# A nanobody against the transcriptional regulator MraZ

Target, bacterial MraZ: MPTKAGLPFLGHFPGVIDDKGRLSVPADYRHALPPESDGMVILTPGSSNFLNVFPLHRFNAVWEKADSDVLGFASSDSLARDTALLSEAAYRQFDSQGRITVPQSLLKAAGIGREVVFMGRWNHFVIWDARAFEEYRRTQALTPGDAWKRLIDQHPKA

Starting nanobody: QVQLQESGGGLVQAGGSLRLSCAASGSVTNVLTNGWYRQAPGKQRELVAAILSNGSTNYANSVKGRFTISRDNAANTVYLQMNSLKPEDTAVYYCNVLLGLPEGRIALYWGQGTQVTVSS

Co-folded model of the target and the binder:
Amino acid sequence: MPTKAGLPFLGHFPGVIDDKGRLSVPADYRHALPPESDGMVILTPGSSNFLNVFPLHRFNAVWEKADSDVLGFASSDSLARDTALLSEAAYRQFDSQGRITVPQSLLKAAGIGREVVFMGRWNHFVIWDARAFEEYRRTQALTPGDAWKRLIDQHPKA
Amino acid sequence: QVQLQESGGGLVQAGGSLRLSCAASGSVTNVLTNGWYRQAPGKQRELVAAILSNGSTNYANSVKGRFTISRDNAANTVYLQMNSLKPEDTAVYYCNVLLGLPEGRIALYWGQGTQVTVSS
């Protein structure tokens, strides 16, 4: 009986996209997918030179996020957001060798070259352009300790 | 193009039951997921239940054990059986469907919503 528990996506791993757009997903991340996803993922552009990769069952939760509309009613901003997310999204399934084919249009739109870095984000993972990832790390100058302090300072009332 | 129509909402006393239906019409092929969401005034939209193409389900913690999502593929209809209803379940309930399209594209369609009101 397959378990329903997914493992968190953690750490970072290098990768290389081949001439056909195929990318081997790290074994740790393939094993972290919950069985109910059946190897199916949704790829969406990130806010920078990366792609988000959601297990299928986690993608449903994307639509919970409130936009900037404080009252929670549907708005033109909600429509624009949803349209933008869907227009560039793609669904993919791992092949028998644990690879996904990343659409060339997504790679071009996100500015992702052949060398990439997978980075975990707990309930999903991302695929960074490798050079952009190094620039991000260099310019952020944020240690784990600084990250924890920033998180705690953002939620002082607890 | 797909159109979704929710039905089965209404006023019910606490402890009661309702069954919501979401009927899909149009070019319904390659369903990846169906979901039920709810939104009360002044609150964020909340995922209530989802069912994936392989039949797997998931639920919000607040409804586990009380609500059941199911799908009739032949009728292109998804259901939400809501038992042991509480006033906190009062909201507009929306269904959606995520379709897989050629070349790995996706399309998302929403229903217009149905009101559920649970009185004490």

The site combines a helical face of MraZ (L56, H57, F59, N60, W63, E64, L86) with strand residues I42 and A89 to R92. The nanobody's CDR1 and CDR3 meet at target Y91, CDR2 lies near target E36 and H57, and the framework covers target W63. Numbering is sequential along each chain, not by an antibody scheme.

All structures and binding changes here are computed, and none is measured in the lab. Each mutant is built on and compared with the reference, the best design so far. Mutations are always in the nanobody.

## The loops around target Y91

L32->F/N58->H/E103->P greatly reduces predicted binding. In the reference, nanobody L32 rests against target Y91, while N58 and E103 only graze target H57 and R92. The mutant has no reliable pose, so the contacts cannot show which change is responsible.

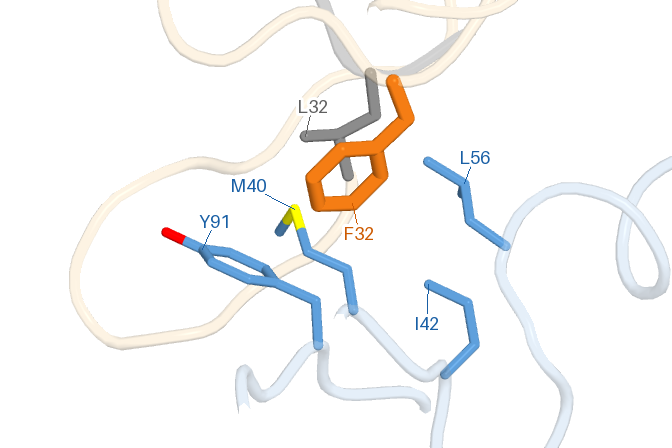
L32->F near target M40, I42, L56 and Y91, with the old side chain gray, the new one orange and target residues blue. Dashes in these pictures mark polar contacts in a single prediction; the discussion ignores those that don't recur across predictions.

Predicted binding is also sharply reduced by N58->L/G104->L/L108->Y, and the placement becomes uncertain. Nanobody G104 forms a backbone-to-backbone hydrogen bond with target Y91, and L108 sits against target W63 and L86. A tyrosine may be too large there, though it is not tested alone.

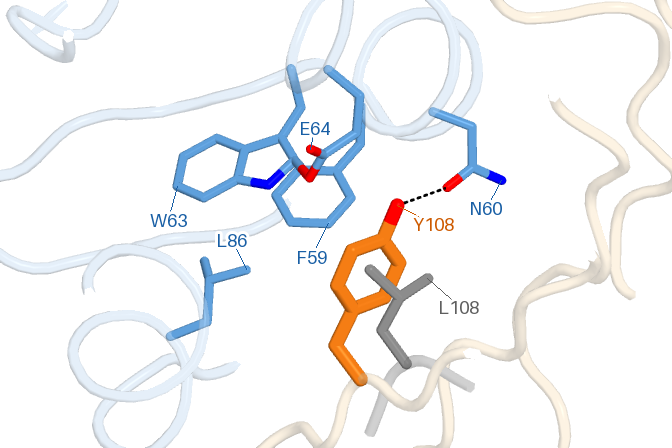
L108->Y with target F59, N60, W63, E64 and L86.

G100->W by itself leaves predicted binding far lower, with no dependable pose. The glycine only brushes target Y91. Perhaps CDR3 needs its backbone freedom, or there is no room for a large side chain.

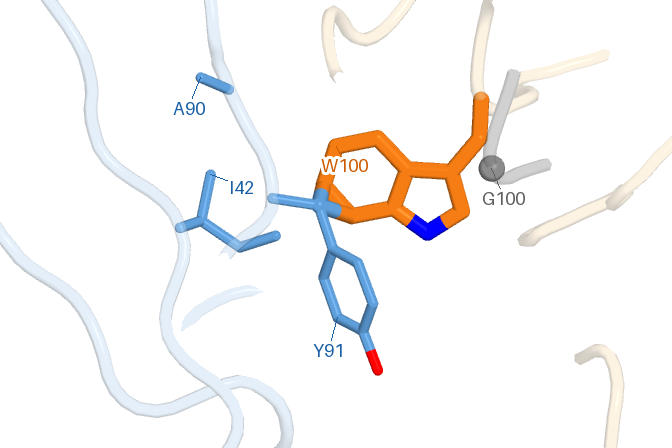
G100->W beside target I42, A90 and Y91.

With L32->M/L98->A/L101->W, predicted binding is heavily reduced. Nanobody L32 and L98 cover target Y91 and F59, and L101 skims Y91. Alanine would offer F59 less nonpolar surface, but the mutant's pose is too uncertain to confirm this.

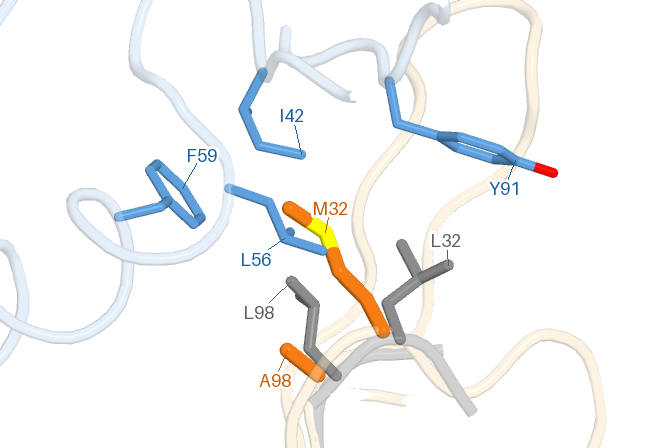
L32->M/L98->A overlaid on the reference pose, near target I42, L56, F59 and Y91.

## Target E36 and the hydrophobic patch at L86

S56->R/L98->I/G100->H brings a large reduction in predicted binding. Nanobody S56 lies against target E36, where arginine could in principle form a salt bridge, yet no convincing complex emerges. The mutant also reshapes the side chain facing target F59 and again replaces G100.

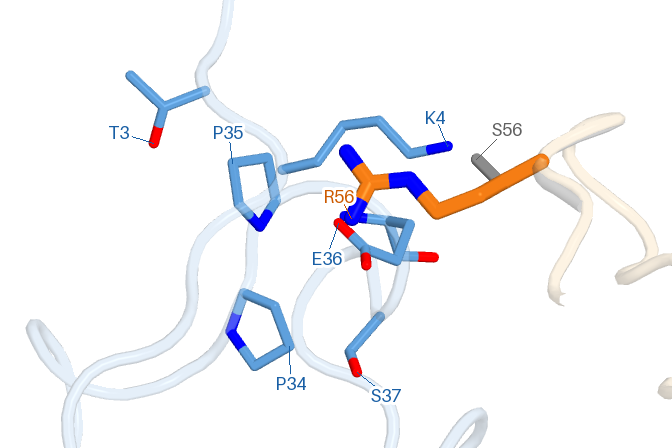
S56->R overlaid on the reference pose, near target K4, P34, E36 and S37.

For T57->W/L101->F/I106->Y, predicted binding is much reduced and the pose is unresolved. Nanobody T57 has no lasting target contact, but I106 nestles among target I42, F59, L86, A89 and Y91. Tyrosine plausibly overfills this nonpolar hollow.

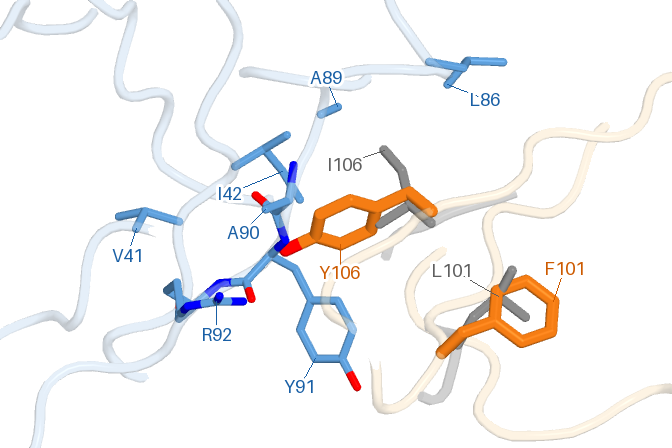
I106->Y/L101->F overlaid on the reference pose, near target I42, L86, A89, Y91 and R92.

L52->I/G104->Y/I106->V improves predicted binding and becomes the reference. Nanobody Y104 keeps the backbone bond to target Y91 and adds contact with R92, whose long, charged side chain is a good partner for an aromatic ring. The smaller V106 retains target L86, A89 and Y91 but gives up I42 and F59, while I52 keeps target L56 and loses H57. The R92 contact may explain the gain, but no mutation is isolated.

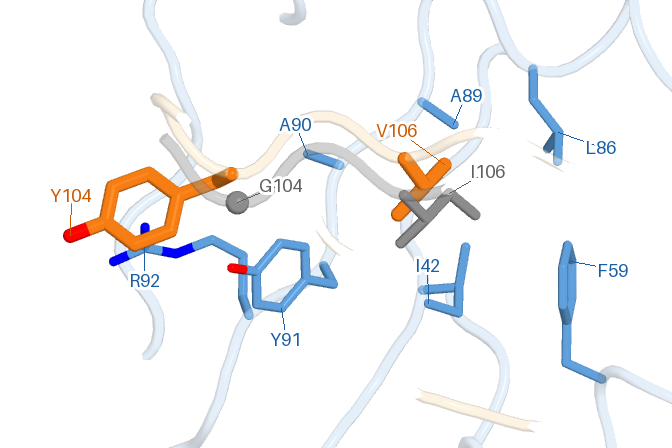
I106->V/G104->Y with target I42, F59, L86, Y91 and R92.

## The rim near target L56 and Y91

Predicted binding is strongly reduced in L32->F/S53->D/S56->A, which finds no settled pose. It alters the nanobody's contacts with target Y91 and E36 and puts a charge at position 53, just within reach of the nonpolar target L56. Every replacement of L32 has accompanied a loss, though always alongside other changes.

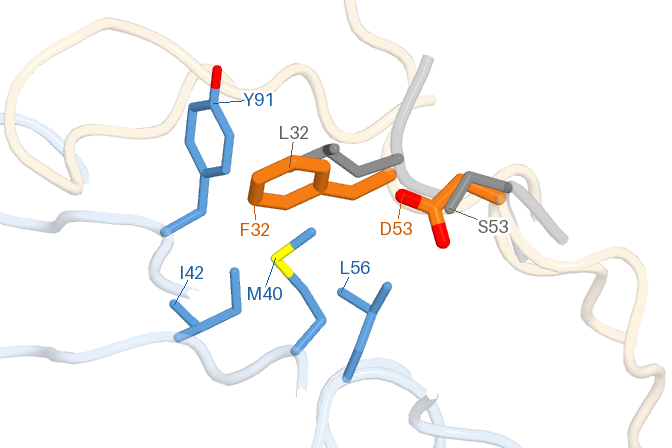
L32->F/S53->D overlaid on the reference pose, near target M40, I42, L56 and Y91.

G100->R/Y104->F/L108->Q reduces predicted binding severely, leaving the placement in doubt. In this reference, nanobody L108 touches target W63, D82 and L86, and its backbone hydrogen-bonds to T83. Polar glutamine may suit that spot poorly, and G100 is replaced too, so the result says little about the hydroxyl of Y104.

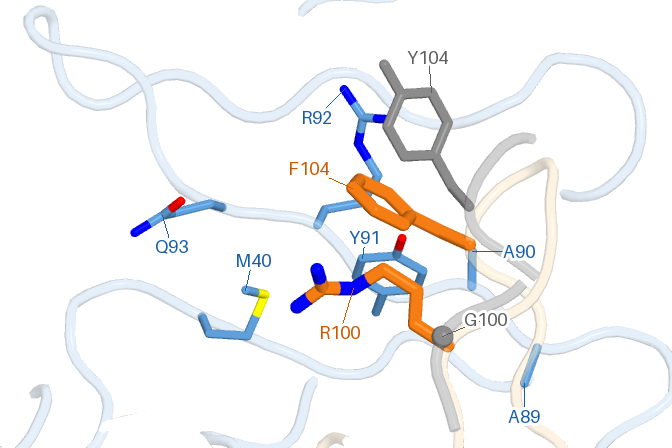
Y104->F/G100->R overlaid on the reference pose, near target M40, Y91, R92 and Q93.

A large reduction in predicted binding follows N30->F/L98->G/R105->S, again without a trustworthy pose. Phenylalanine cannot reproduce the side-chain hydrogen bonding of nanobody N30, a partner of target Y91. Glycine removes the leucine that now covers target I42 and F59. Either loss could matter, whereas R105 has only glancing contact with target A89 and Y91.

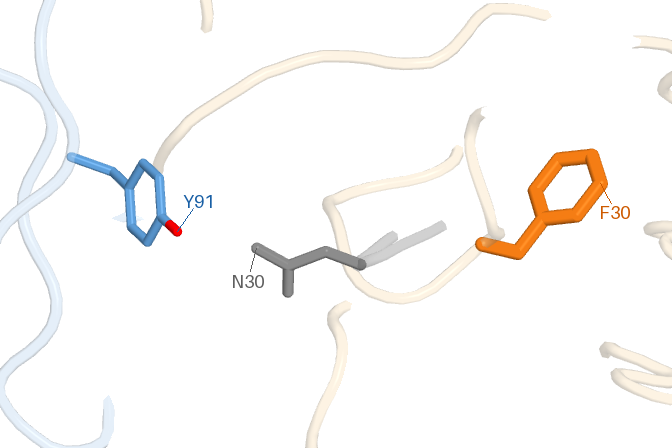
N30->F overlaid on the reference pose, beside target Y91.

## CDR3 against target W63 and L86

S56->K/Y104->E/L108->W leaves predicted binding greatly reduced and the complex ill defined. Neither charge brings an evident benefit, although nanobody position 56 faces the acidic target E36 and position 104 the basic R92. Tryptophan may crowd target W63 and L86.

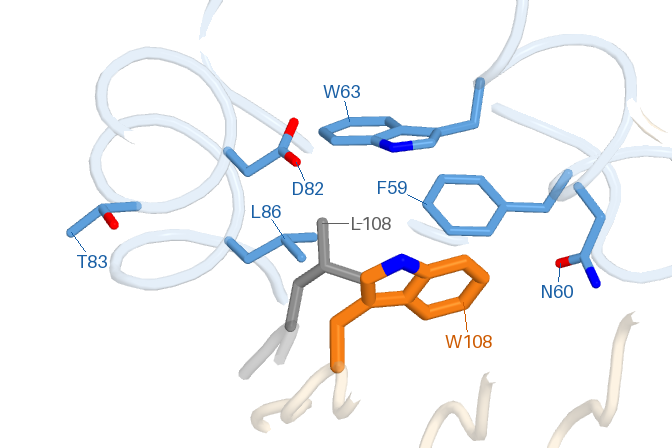
L108->W with target F59, W63, D82, T83 and L86.

With L108->I alone, predicted binding is essentially unchanged, and the reference stays. Isoleucine keeps target W63 and L86 but loses D82 and the backbone bond to T83, and nanobody W110 loses target L79. Those outer contacts appear dispensable.

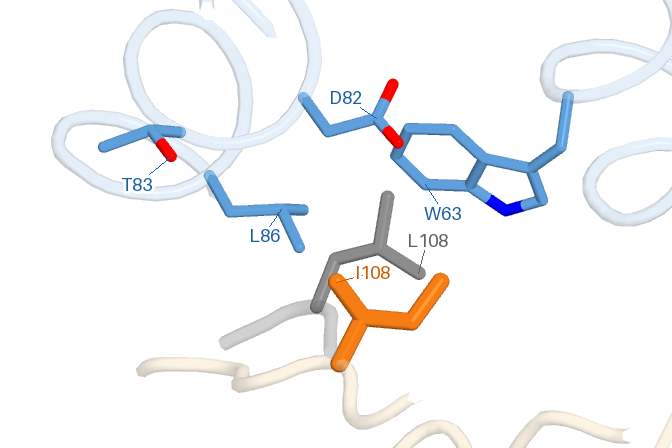
L108->I with target W63, D82, T83 and L86.

A107->M likewise leaves predicted binding about the same and is not kept. The alanine has no steady target contact, and methionine only just reaches target L86. Nanobody W110 again parts from target L79.

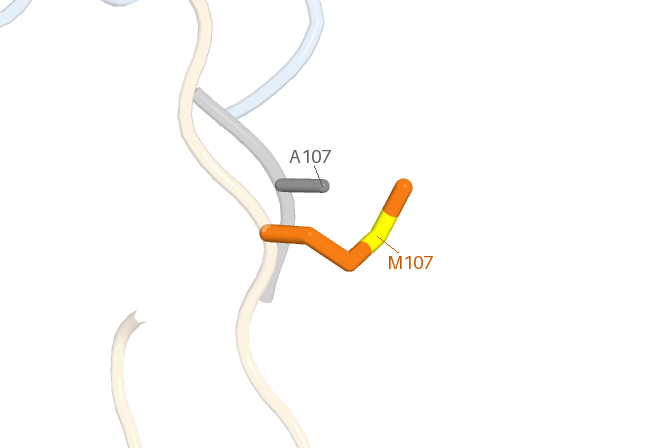
A107->M, with no target residue close enough to be drawn.

## CDR2 and the region around target E36

Predicted binding is reduced by a wide margin for A50->L/I52->Q/G100->Y, whose pose cannot be pinned down. Nanobody A50 sits against target N60, where leucine may not fit, and glutamine replaces a nonpolar contact with target L56. The replacement of G100 could also be enough to explain the loss.

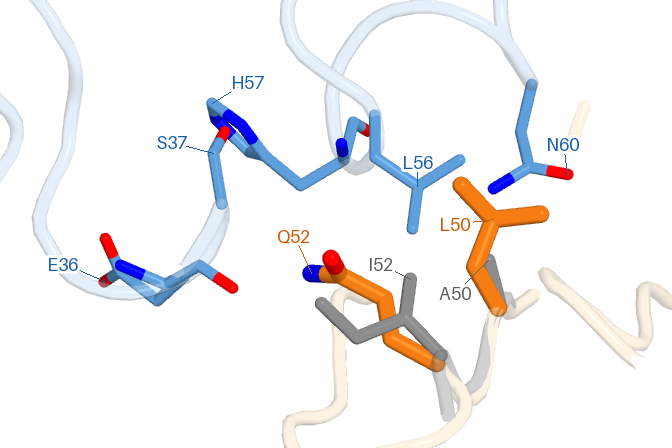
I52->Q/A50->L overlaid on the reference pose, near target E36, L56, H57 and N60.

S56->Y/A107->M/L108->I improves predicted binding, and all three mutations are carried forward. Where serine met only target E36, Y56 lies against K4, E36 and H57 and hydrogen-bonds to the K4 backbone. Nanobody N54 gains a hydrogen bond to target D38. M107 grazes target L79, T83 and L86, I108 holds W63, D82 and L86, and nanobody W110 loses target L79. Since M107 and I108 are each neutral alone, the broad tyrosine ring is the likeliest source of the gain, though a joint effect is possible.

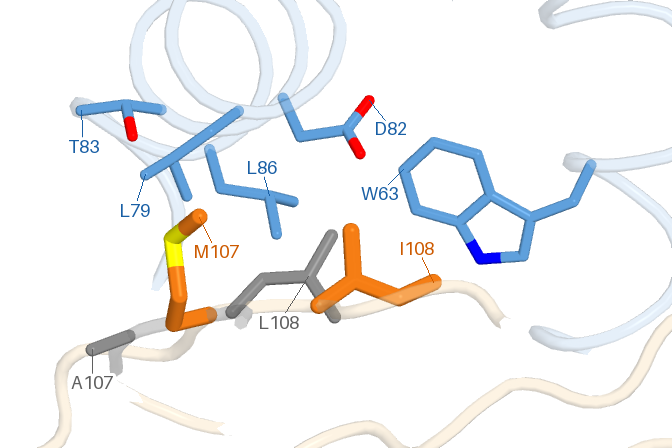
L108->I/A107->M with target W63, L79, D82, T83 and L86.

Predicted binding is improved by N54->G, giving a new reference. The asparagine's hydrogen bonds to target D38 and the E36 backbone disappear, and glycine hardly meets E36. Elsewhere, nanobody L32 gains target M40, I52 gains S37, and Y56 trades packing on K4 for A5. Glycine may let CDR2 settle into a fit worth more than the lost bonds.

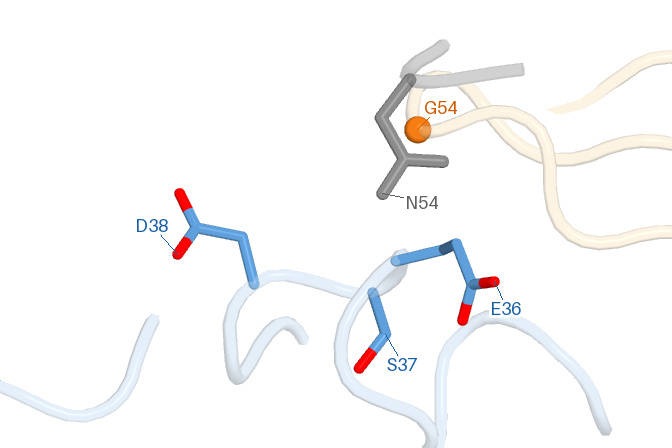
N54->G beside target E36, S37 and D38.

## The face over target N60 and W63

G35->F/S53->A/N96->F greatly reduces predicted binding and is not kept. Nanobody G35 and N96 lie lightly over target N60, with N96 also near W63. The new rings reach target N60 and F73, while A53 loses the slight contact with target L56. The pose shifts: nanobody Y37 loses its bond to the target N60 backbone, T33 leaves target L56, and L32 moves from target M40 to L56. The added bulk probably pushes the nanobody out of its seat.

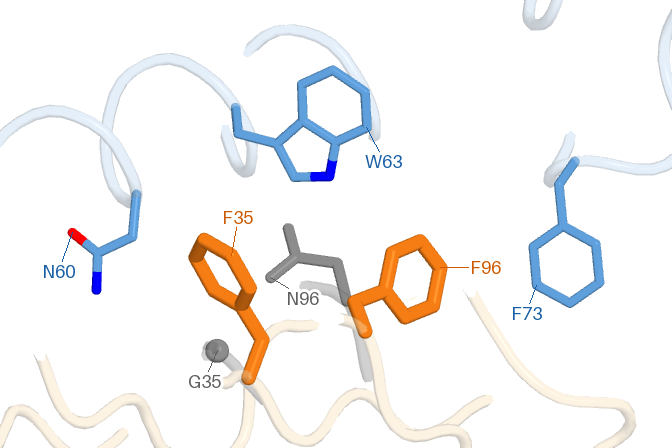
N96->F/G35->F with target N60, W63 and F73.

## What MraZ wants from a binder

The best design carries L52->I/N54->G/S56->Y/G104->Y/I106->V/A107->M/L108->I. Its modelled interface is confident, and its predicted binding is greatly improved over the start.

Final nanobody: QVQLQESGGGLVQAGGSLRLSCAASGSVTNVLTNGWYRQAPGKQRELVAAIISGGYTNYANSVKGRFTISRDNAANTVYLQMNSLKPEDTAVYYCNVLLGLPEYRVMIYWGQGTQVTVSS

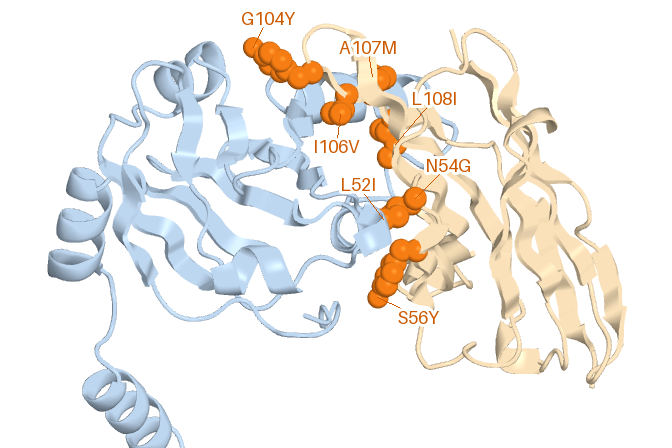
The final complex, with MraZ pale blue, the nanobody pale orange and side chains that differ from the start as orange spheres.

The predictions favor enclosing target Y91 with a hydrogen bond from nanobody N30, packing from L32 and V106, and the backbone bond and ring of Y104, which also meets target R92. Moderate aliphatic side chains at nanobody 98, 106 and 108 suit target F59, L86 and W63. Nanobody T33, Y37, R45 and L47 hydrogen-bond along target N60, W63 and E64, while W110 covers W63 and F73 and bonds to D82. In CDR2, the favored set is isoleucine at 52, glycine at 54 and tyrosine at 56, spread over target E36, L56 and H57.

The clearest thing to avoid is bulk at nanobody G100, where tryptophan alone greatly reduces predicted binding. Combined mutations also argue, less firmly, against aromatic rings at 35, 96, 106 and 108, replacing L32 or L98, and adding charges at 56 or 104 simply to match the target's.